Changing a minibinder against a Crassaminicella thermophila transcriptional regulator

The surface covered by this binder centred on the C-terminal strand of a winged helix-turn-helix transcriptional regulator from Crassaminicella thermophila. It extended over neighbouring strands and a few helical residues, mixing hydrophobic side chains with acidic ones. The 70-residue minibinder laid its third strand alongside the target's strand and rested its second helix on the adjoining face.

Target sequence: MNRTLSKRQQQILDYIRKEIDEKGYPPTVREICNSVGLSSSSTVHGHLENLEKNGYIRRDSTKPRCIEIVEKENNKHIIVQASKDNIALGILKGDHILFEKNVSPKKDDIIAVRSNDRISFRKYTRSAKNILGVVEGVFRRV

Starting binder: ERREIVTAGAITARYVRGRFIFYIKTRDRRELRRSARRLPRRFARAAGASDRRRVRRFRRLARIFLRSQQ

In silico complex, binder last:
């Protein structure tokens, strides 16, 4: 339970997250009302305003399905921008490399390692020093 | 290892050897956000209902990236 969230606000946040994970799009306010047993949409709007104010969600339009979850556990993942090409790894300068911290690598994973206050990437074979995490995704502007 | 290619608007995503590669064709933040919102649905349909774990990873990665672009 978060210190800044009410029990009701936590229920709403959990429902929104569940629906996005399962359906691929956020619920409407009416659907939220029904799921948490509230008859008044004005009450749900108030909760959504608090969730937004406190940084748990974002709403950027008047569209019915506009709610986005702001993930609070982003310390599990880090994004860095590649400063140079590493063709053997399929990395190009300017790529945004996302890796998950504190994960044990497997053979042939791409790992992020710390070297002299810099982050570099290597293919994991059997051992490496200063492993920060395992690469999960590459974002490339083309 | 199976490769999957899914496109939504200005973003194409590939799944290769346990990692996702997202190719982004726009510098417009609104177009990027719109494309990224639609991409998980397209991926889920292509992956089928039985691959819900991979779909959840995909959604999580897309959300993390979008947040980093603010």
């Amino acid at each position: 339970m978060n210190r800044t969230l009410s029990k009701r606000q936590q229920q709403i946040l959990d429902y929104i997250r569940k629906e996005i994970d399962e359906k691929g799009y956020p619920p409407t306010v009416r659907e939220i009302c029904n799921s948490v047993g509230l008859s008044s949409s004005s009450t749900v709007h108030g909760h959504l305003e608090n969730l937004e104010k406190n940084g748990y969600i974002r709403r950027d339009s008047t569209k019915p399905r506009c709610i986005e979850i702001v993930e609070k556990e982003n310390n599990k993942h880090i994004i860095v921008q590649a400063s140079k090409d590493n063709i053997a790894l399929g990395i190009l300068k300017g790529d945004h490399i996302l890796f998950e911290k504190n994960v044990s690598p497997k053979k042939d994973d791409i790992i992020a390692v710390r070297s002299n206050d810099r982050i570099s990437f290597r293919k994991y074979t059997r051992s490496a020093k200063n492993i920060l995490g395992v690469v999960e995704g590459v974002f490339r502007r083309v | 290892e199976r490769r999957e290619i899914v496109t939504a608007g200005a973003i194409t995503a590939r799944y290769v050897r346990g990692r996702f590669i997202f190719y982004i064709k726009t510098r417009d933040r609104r177009e990027l956000r719109r494309s990224a919102r639609r991409l998980p649905r397209r991926f889920a349909r292509a992956a089928g209902a039985s691959d819900r774990r991979r779909v959840r990873r995909f959604r999580r990665l897309a959300r993390i990236f979008l947040r980093s672009q603010q």

Every structure and outcome here was computed, with no affinity measurement behind it. Each candidate was made from the working design, meaning the best one up to that point, and compared with it.

1. R57M left predicted binding unchanged. Binder Arg57, in the second helix, only grazed target Glu136, and methionine found no lasting contact. There was apparently little to lose here, and the starting binder remained the working design.

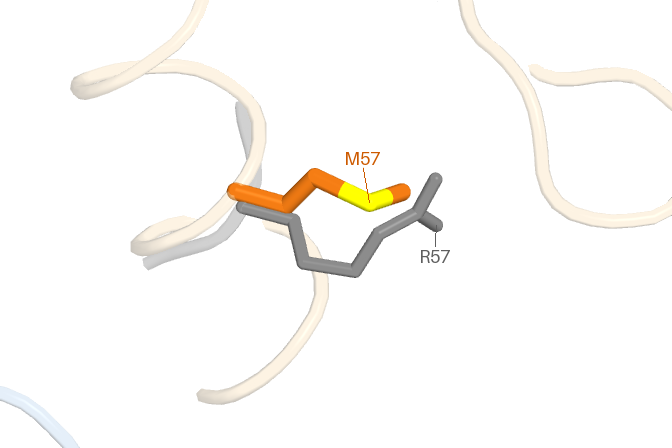
R57M, with the old binder laid onto the new pose, the old side chain gray and the new one orange; target residues, blue in these close-ups, are too distant to be drawn here. Dashes in these pictures mark polar contacts in a single prediction; only those that persist from model to model count as bonds in the text.

2. G18R with I21T greatly improved predicted binding. In the loop before the binder's third strand, Gly18 had merely brushed target Glu136. Arg18 hydrogen-bonded to the backbone of target Lys107 and formed a salt bridge with Asp109, while Thr21 packed on target Val138 as isoleucine had. Binder Arg19 also gained packing on target Val135, and binder Arg63 lost its salt bridge to target Glu71. A long cationic side chain reaching an acidic patch is the likeliest explanation, though neither swap was tested alone. Both entered the working design.

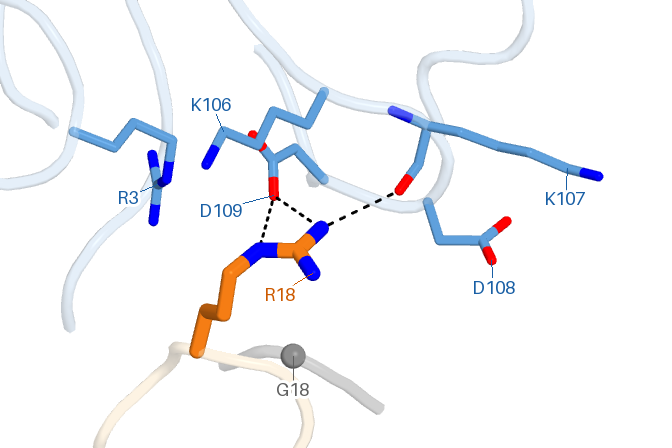
G18R with target Lys106, Lys107, Asp108 and Asp109.

3. R18F, K25Y and R53W together ranked far worse and were dropped. No reliable model of the complex emerged, so the new contacts are unknown. Phenylalanine could not have supplied Arg18's salt bridge or a side-chain hydrogen bond, which makes it a suspect. However, binder Lys25 had packed on target Val142, and a bulky ring there, or at the previously uninvolved position 53, may also have contributed.

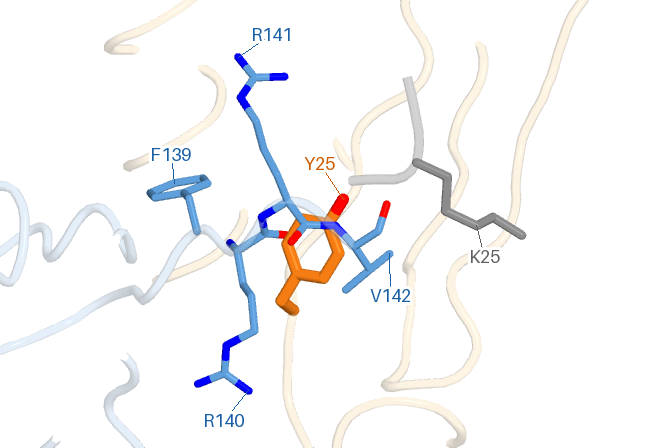
K25Y, with the variant laid onto the earlier design's pose, beside target Phe139, Arg140, Arg141 and Val142.

4. F20M ranked about level with the working design and was not kept. Both residues paired with target Glu136 and Val138 through backbone hydrogen bonds, which need no particular side chain. Binder Arg17 and Arg60 gained salt bridges to target Asp108 and Glu136 respectively, while binder Arg19 lost its hydrogen bond to the Asp108 backbone, with no net benefit.

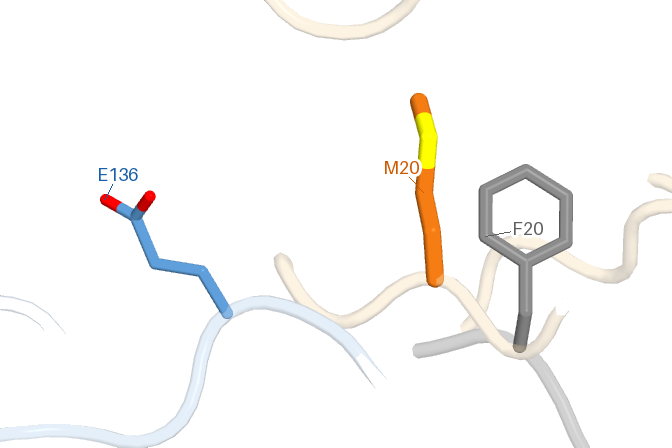
F20M next to target Glu136.

5. With R53K and R60H, predicted binding was unchanged. Neither arginine nor lysine at binder position 53 held a contact, and His60 skimmed target His77 just as Arg60 had. Both helix positions seemed peripheral in this design, and neither swap was retained.

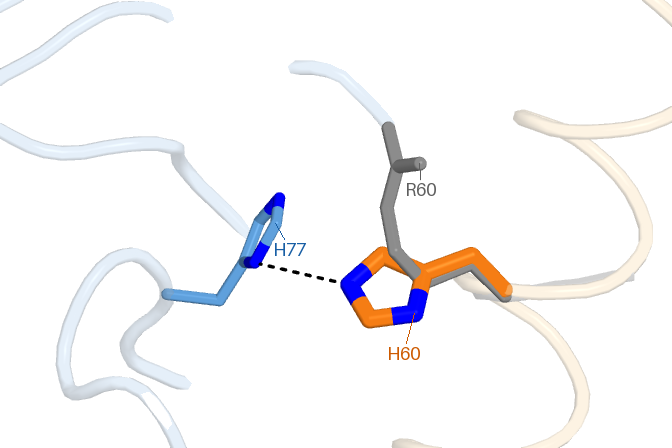
R60H near target His77, with the old binder laid onto the new pose.

6. R56K was predicted neither to stabilize nor to destabilize the complex. Arg56 in the binder's helix had no persistent partner in this model, and lysine came only into glancing contact with target Asp21. The charge was preserved, and the working design stayed as it was.

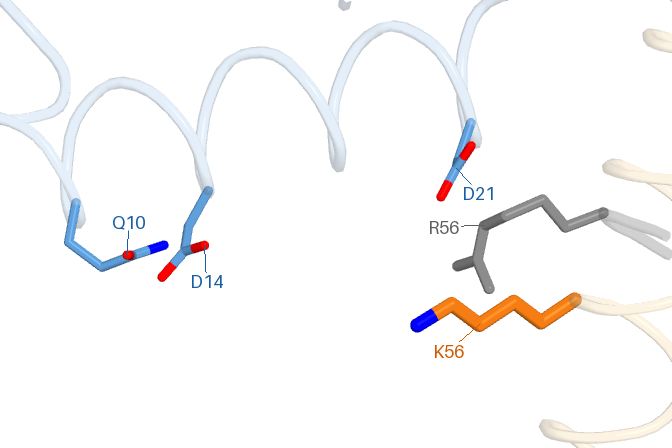
R56K with target Gln10, Asp14 and Asp21.

7. R57K made no real difference to the ranking. By now binder Arg57 formed a salt bridge with target Glu136, whereas lysine simply packed against that residue. Binder Ile64 also picked up contact with target Glu73. The salt bridge appeared dispensable, but lysine offered no advantage and was set aside.

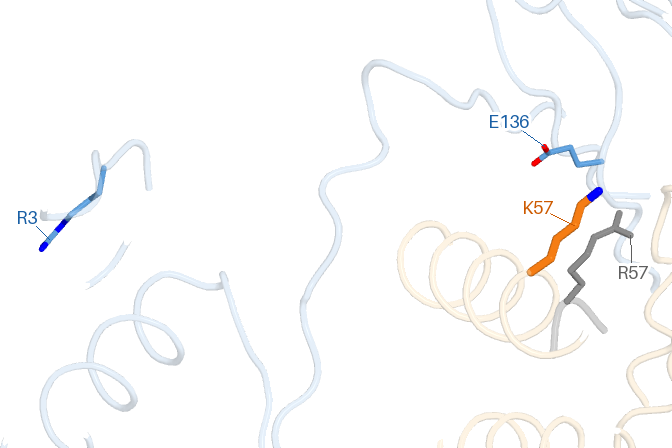
R57K with target Arg3 and Glu136.

8. R19N with T26E was predicted to destabilize the complex severely, and the pair was rejected. Arg19, in the binder's third strand, had hydrogen-bonded to the backbone of target Asp108 and packed on Ile110 and Val135. The shorter asparagine made only faint contacts with Ile110 and the stretch from Val135 to Gly137. Loop residue Glu26 kept threonine's backbone hydrogen bond to target Arg141, and binder Arg57 traded its salt bridge with target Glu136 for a bond to that residue's backbone. Lost reach at position 19 is the most plausible cause, although the added negative charge cannot be excluded.

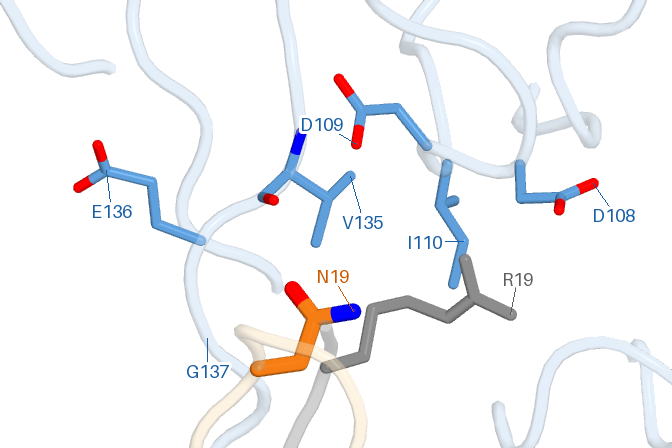
R19N with target Asp108, Asp109, Ile110, Val135, Glu136 and Gly137.

9. A62I ranked far better and joined the working design. Alanine and isoleucine alike made only marginal contact with target Phe139, so direct packing does not explain the gain. Further along the helix, binder Arg63 gained a salt bridge with target Glu73, and binder Gln69 a hydrogen bond to target His96. The larger hydrophobic side chain may have changed how the helix sat against the rest of the binder, and so against the target.

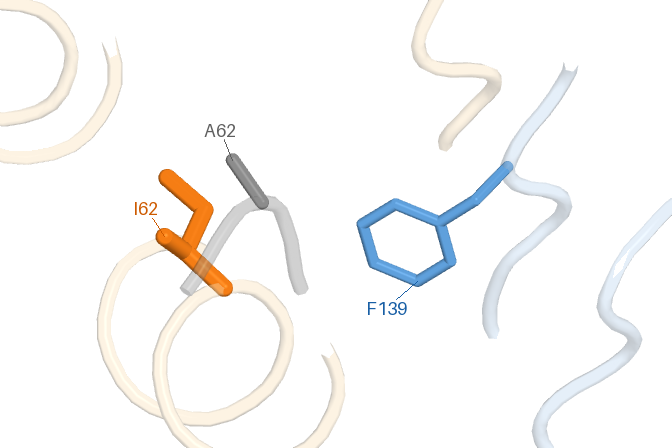
A62I beside target Phe139.

10. I62F with R63K reduced predicted binding, so neither was carried forward. Phe62 packed on target Phe139 more fully than isoleucine had, while Lys63 lost arginine's salt bridge to target Glu73 and found no replacement. The ring may have been too bulky for the helix to sit well, or the lost bridge may have mattered; this candidate alone could not separate the two.

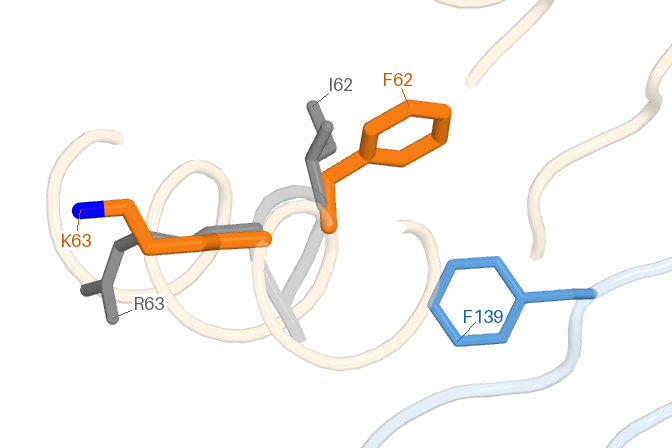
I62F and R63K with target Phe139, the old binder laid onto the new pose.

11. K25R, L61A and I62L were together predicted to stabilize the complex, and all three went into the working design. Arg25 packed on target Val142 as lysine had. Leu61 had packed on target Leu98 and Glu136, whereas alanine only brushed Leu98 and Phe139, and Leu62 stayed at the fringe of Phe139. Binder Phe20 and Arg57 gained packing on target Glu136, while binder Ile24 lost its packing on Phe139. A smaller residue 61 perhaps let its neighbours close in, but no single swap can be credited.

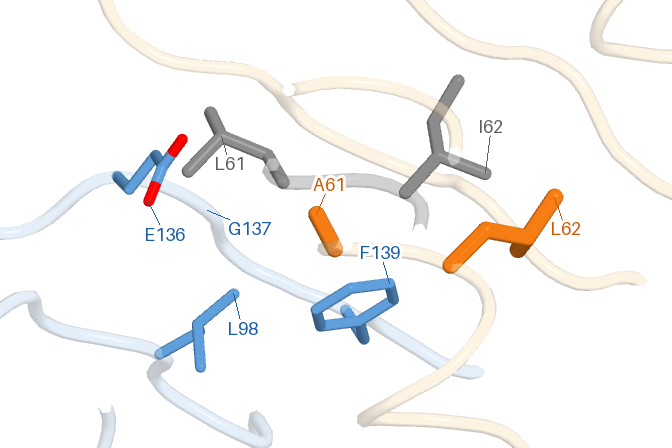
L61A and I62L with target Leu98, Glu136, Gly137 and Phe139.

12. R27E with F65M ranked worse and was discarded. Binder loop residue Arg27 had sat near the like-charged target Arg141, so reversing its charge might have helped, but glutamate made no stable contact. In the helix, Phe65 had packed on target Ile79, His96 and Phe139, and methionine retained only Phe139. Poorer coverage of that patch probably outweighed any relief from repulsion.

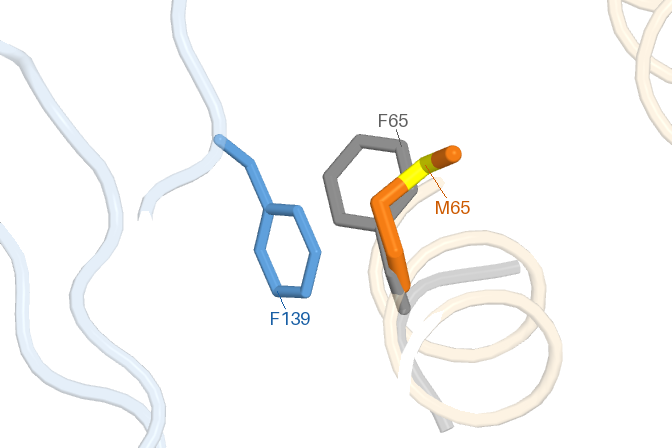
F65M beside target Phe139, with the old binder laid onto the new pose.

13. R63K on its own left predicted binding unchanged and was not adopted. Arginine had both packed on target Glu73 and formed a salt bridge with it, while lysine hardly reached it. This suggests that the bridge contributed little and that Phe62 was the likelier problem in candidate 10, although the surrounding residues had since changed.

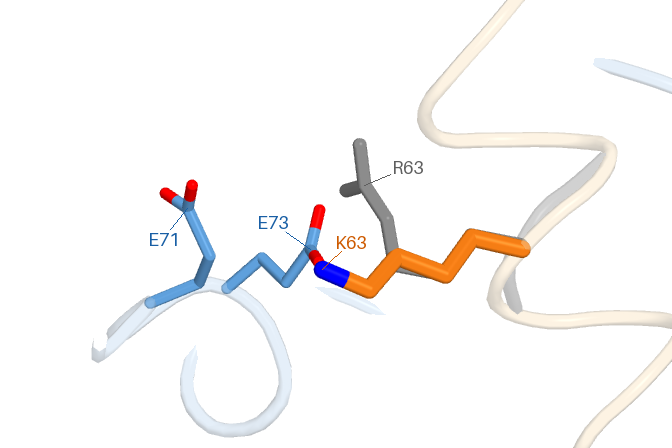
R63K with target Glu71 and Glu73, the old binder laid onto the new pose.

14. Predicted binding was reduced by F22L with R57P, and the working design stood. Leu22 preserved phenylalanine's backbone hydrogen bonds to target Val138 and Arg140 and still packed on Phe139. Pro57 gave up arginine's packing and salt bridge with target Glu136, while binder Ser68 gained contact with target Ile79. Since methionine and lysine had been tolerated at 57, proline's tendency to disrupt a helix is a better guess than the lost charge. The smaller side chain at 22 could also have played a part.

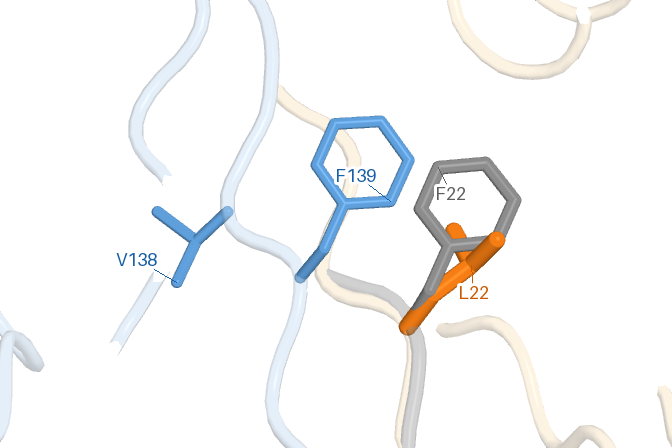
F22L with target Val138 and Phe139, the old binder laid onto the new pose.

15. F65V was predicted to destabilize the complex and was not kept. Like methionine, valine packed on target Phe139 but lost Ile79 and His96. With no other swap present, this pointed directly to binder Phe65, whose broad ring apparently spanned a patch that neither replacement could cover.

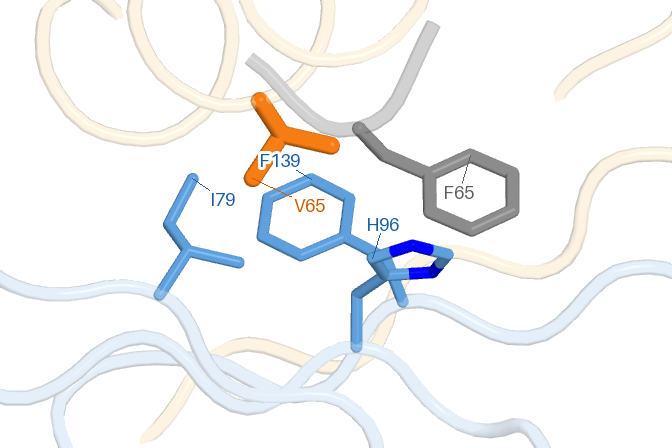
F65V with target Ile79, His96 and Phe139.

16. R53N ranked much the same as the working design, which was retained. Neither side chain settled against the target, consistent with this position in the binder's helix lying outside the interface.

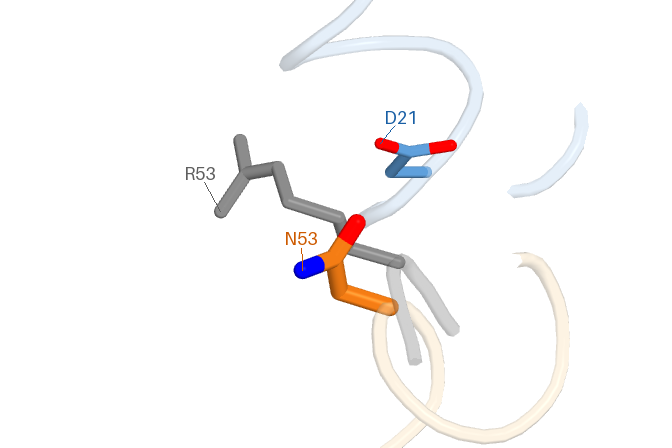
R53N with target Asp21.

17. R19K with R52T left predicted binding essentially unchanged and was not taken up. Lys19 lost arginine's hydrogen bond to the target Asp108 backbone and its packing on Glu136, but still packed on Ile110. In the helix, Arg52 had grazed target Glu22, and threonine packed on target Asp21 instead. Set beside candidate 8, this suggests that a long, positive side chain reaching Ile110 mattered more than the hydrogen bond.

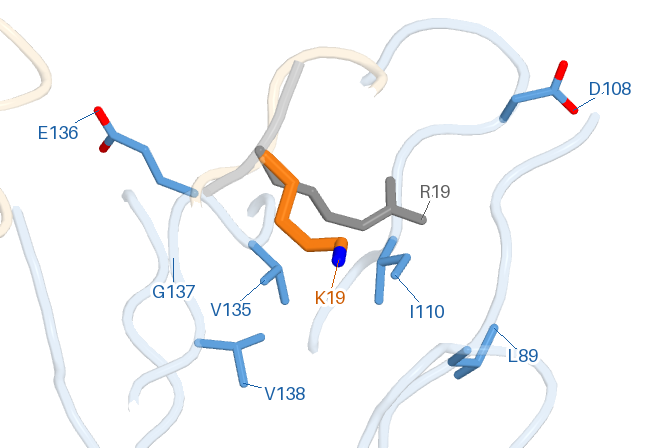
R19K with target Asp108, Ile110, Val135, Glu136 and Val138.

The best design overall was candidate 11, which differed from the start by G18R, I21T, K25R, L61A and A62L. It ranked far better than the starting binder, and its interface was predicted with confidence.

Final binder: ERREIVTAGAITARYVRRRFTFYIRTRDRRELRRSARRLPRRFARAAGASDRRRVRRFRRALRIFLRSQQ

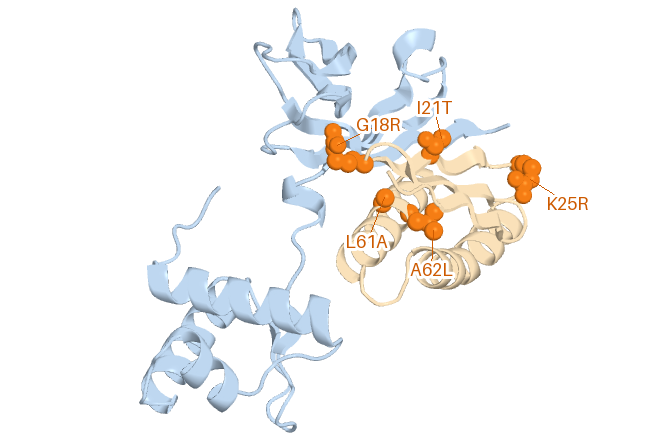
The whole final complex, with the target pale blue, the binder pale orange and the side chains that differ from the start as orange spheres.

The predictions favored a binder whose residues 20, 22 and 24 paired through the backbone with target Glu136, Val138, Arg140 and Val142, with methionine tolerated at 20. At one end of that strand, they favored Arg18 facing the target's Lys107 backbone and Asp109, and arginine or lysine at 19 lying over Ile110.

On the binder's helix, they favored Phe65 across target Ile79, His96 and Phe139, with Ile64 alongside on target His77 and Leu98. Position 62 did best with a medium-sized aliphatic residue, either isoleucine or, together with Ala61 and Arg25, leucine. The helix's individual salt bridges to target Glu73 and Glu136 seemed to count for little, and binder position 53 accepted lysine or asparagine.

The clearest thing to avoid in these predictions was a smaller, non-aromatic residue at binder position 65. Phenylalanine at 18 or 62, asparagine at 19 and proline at 57 were also suspect, though each was tried only in combination with other swaps.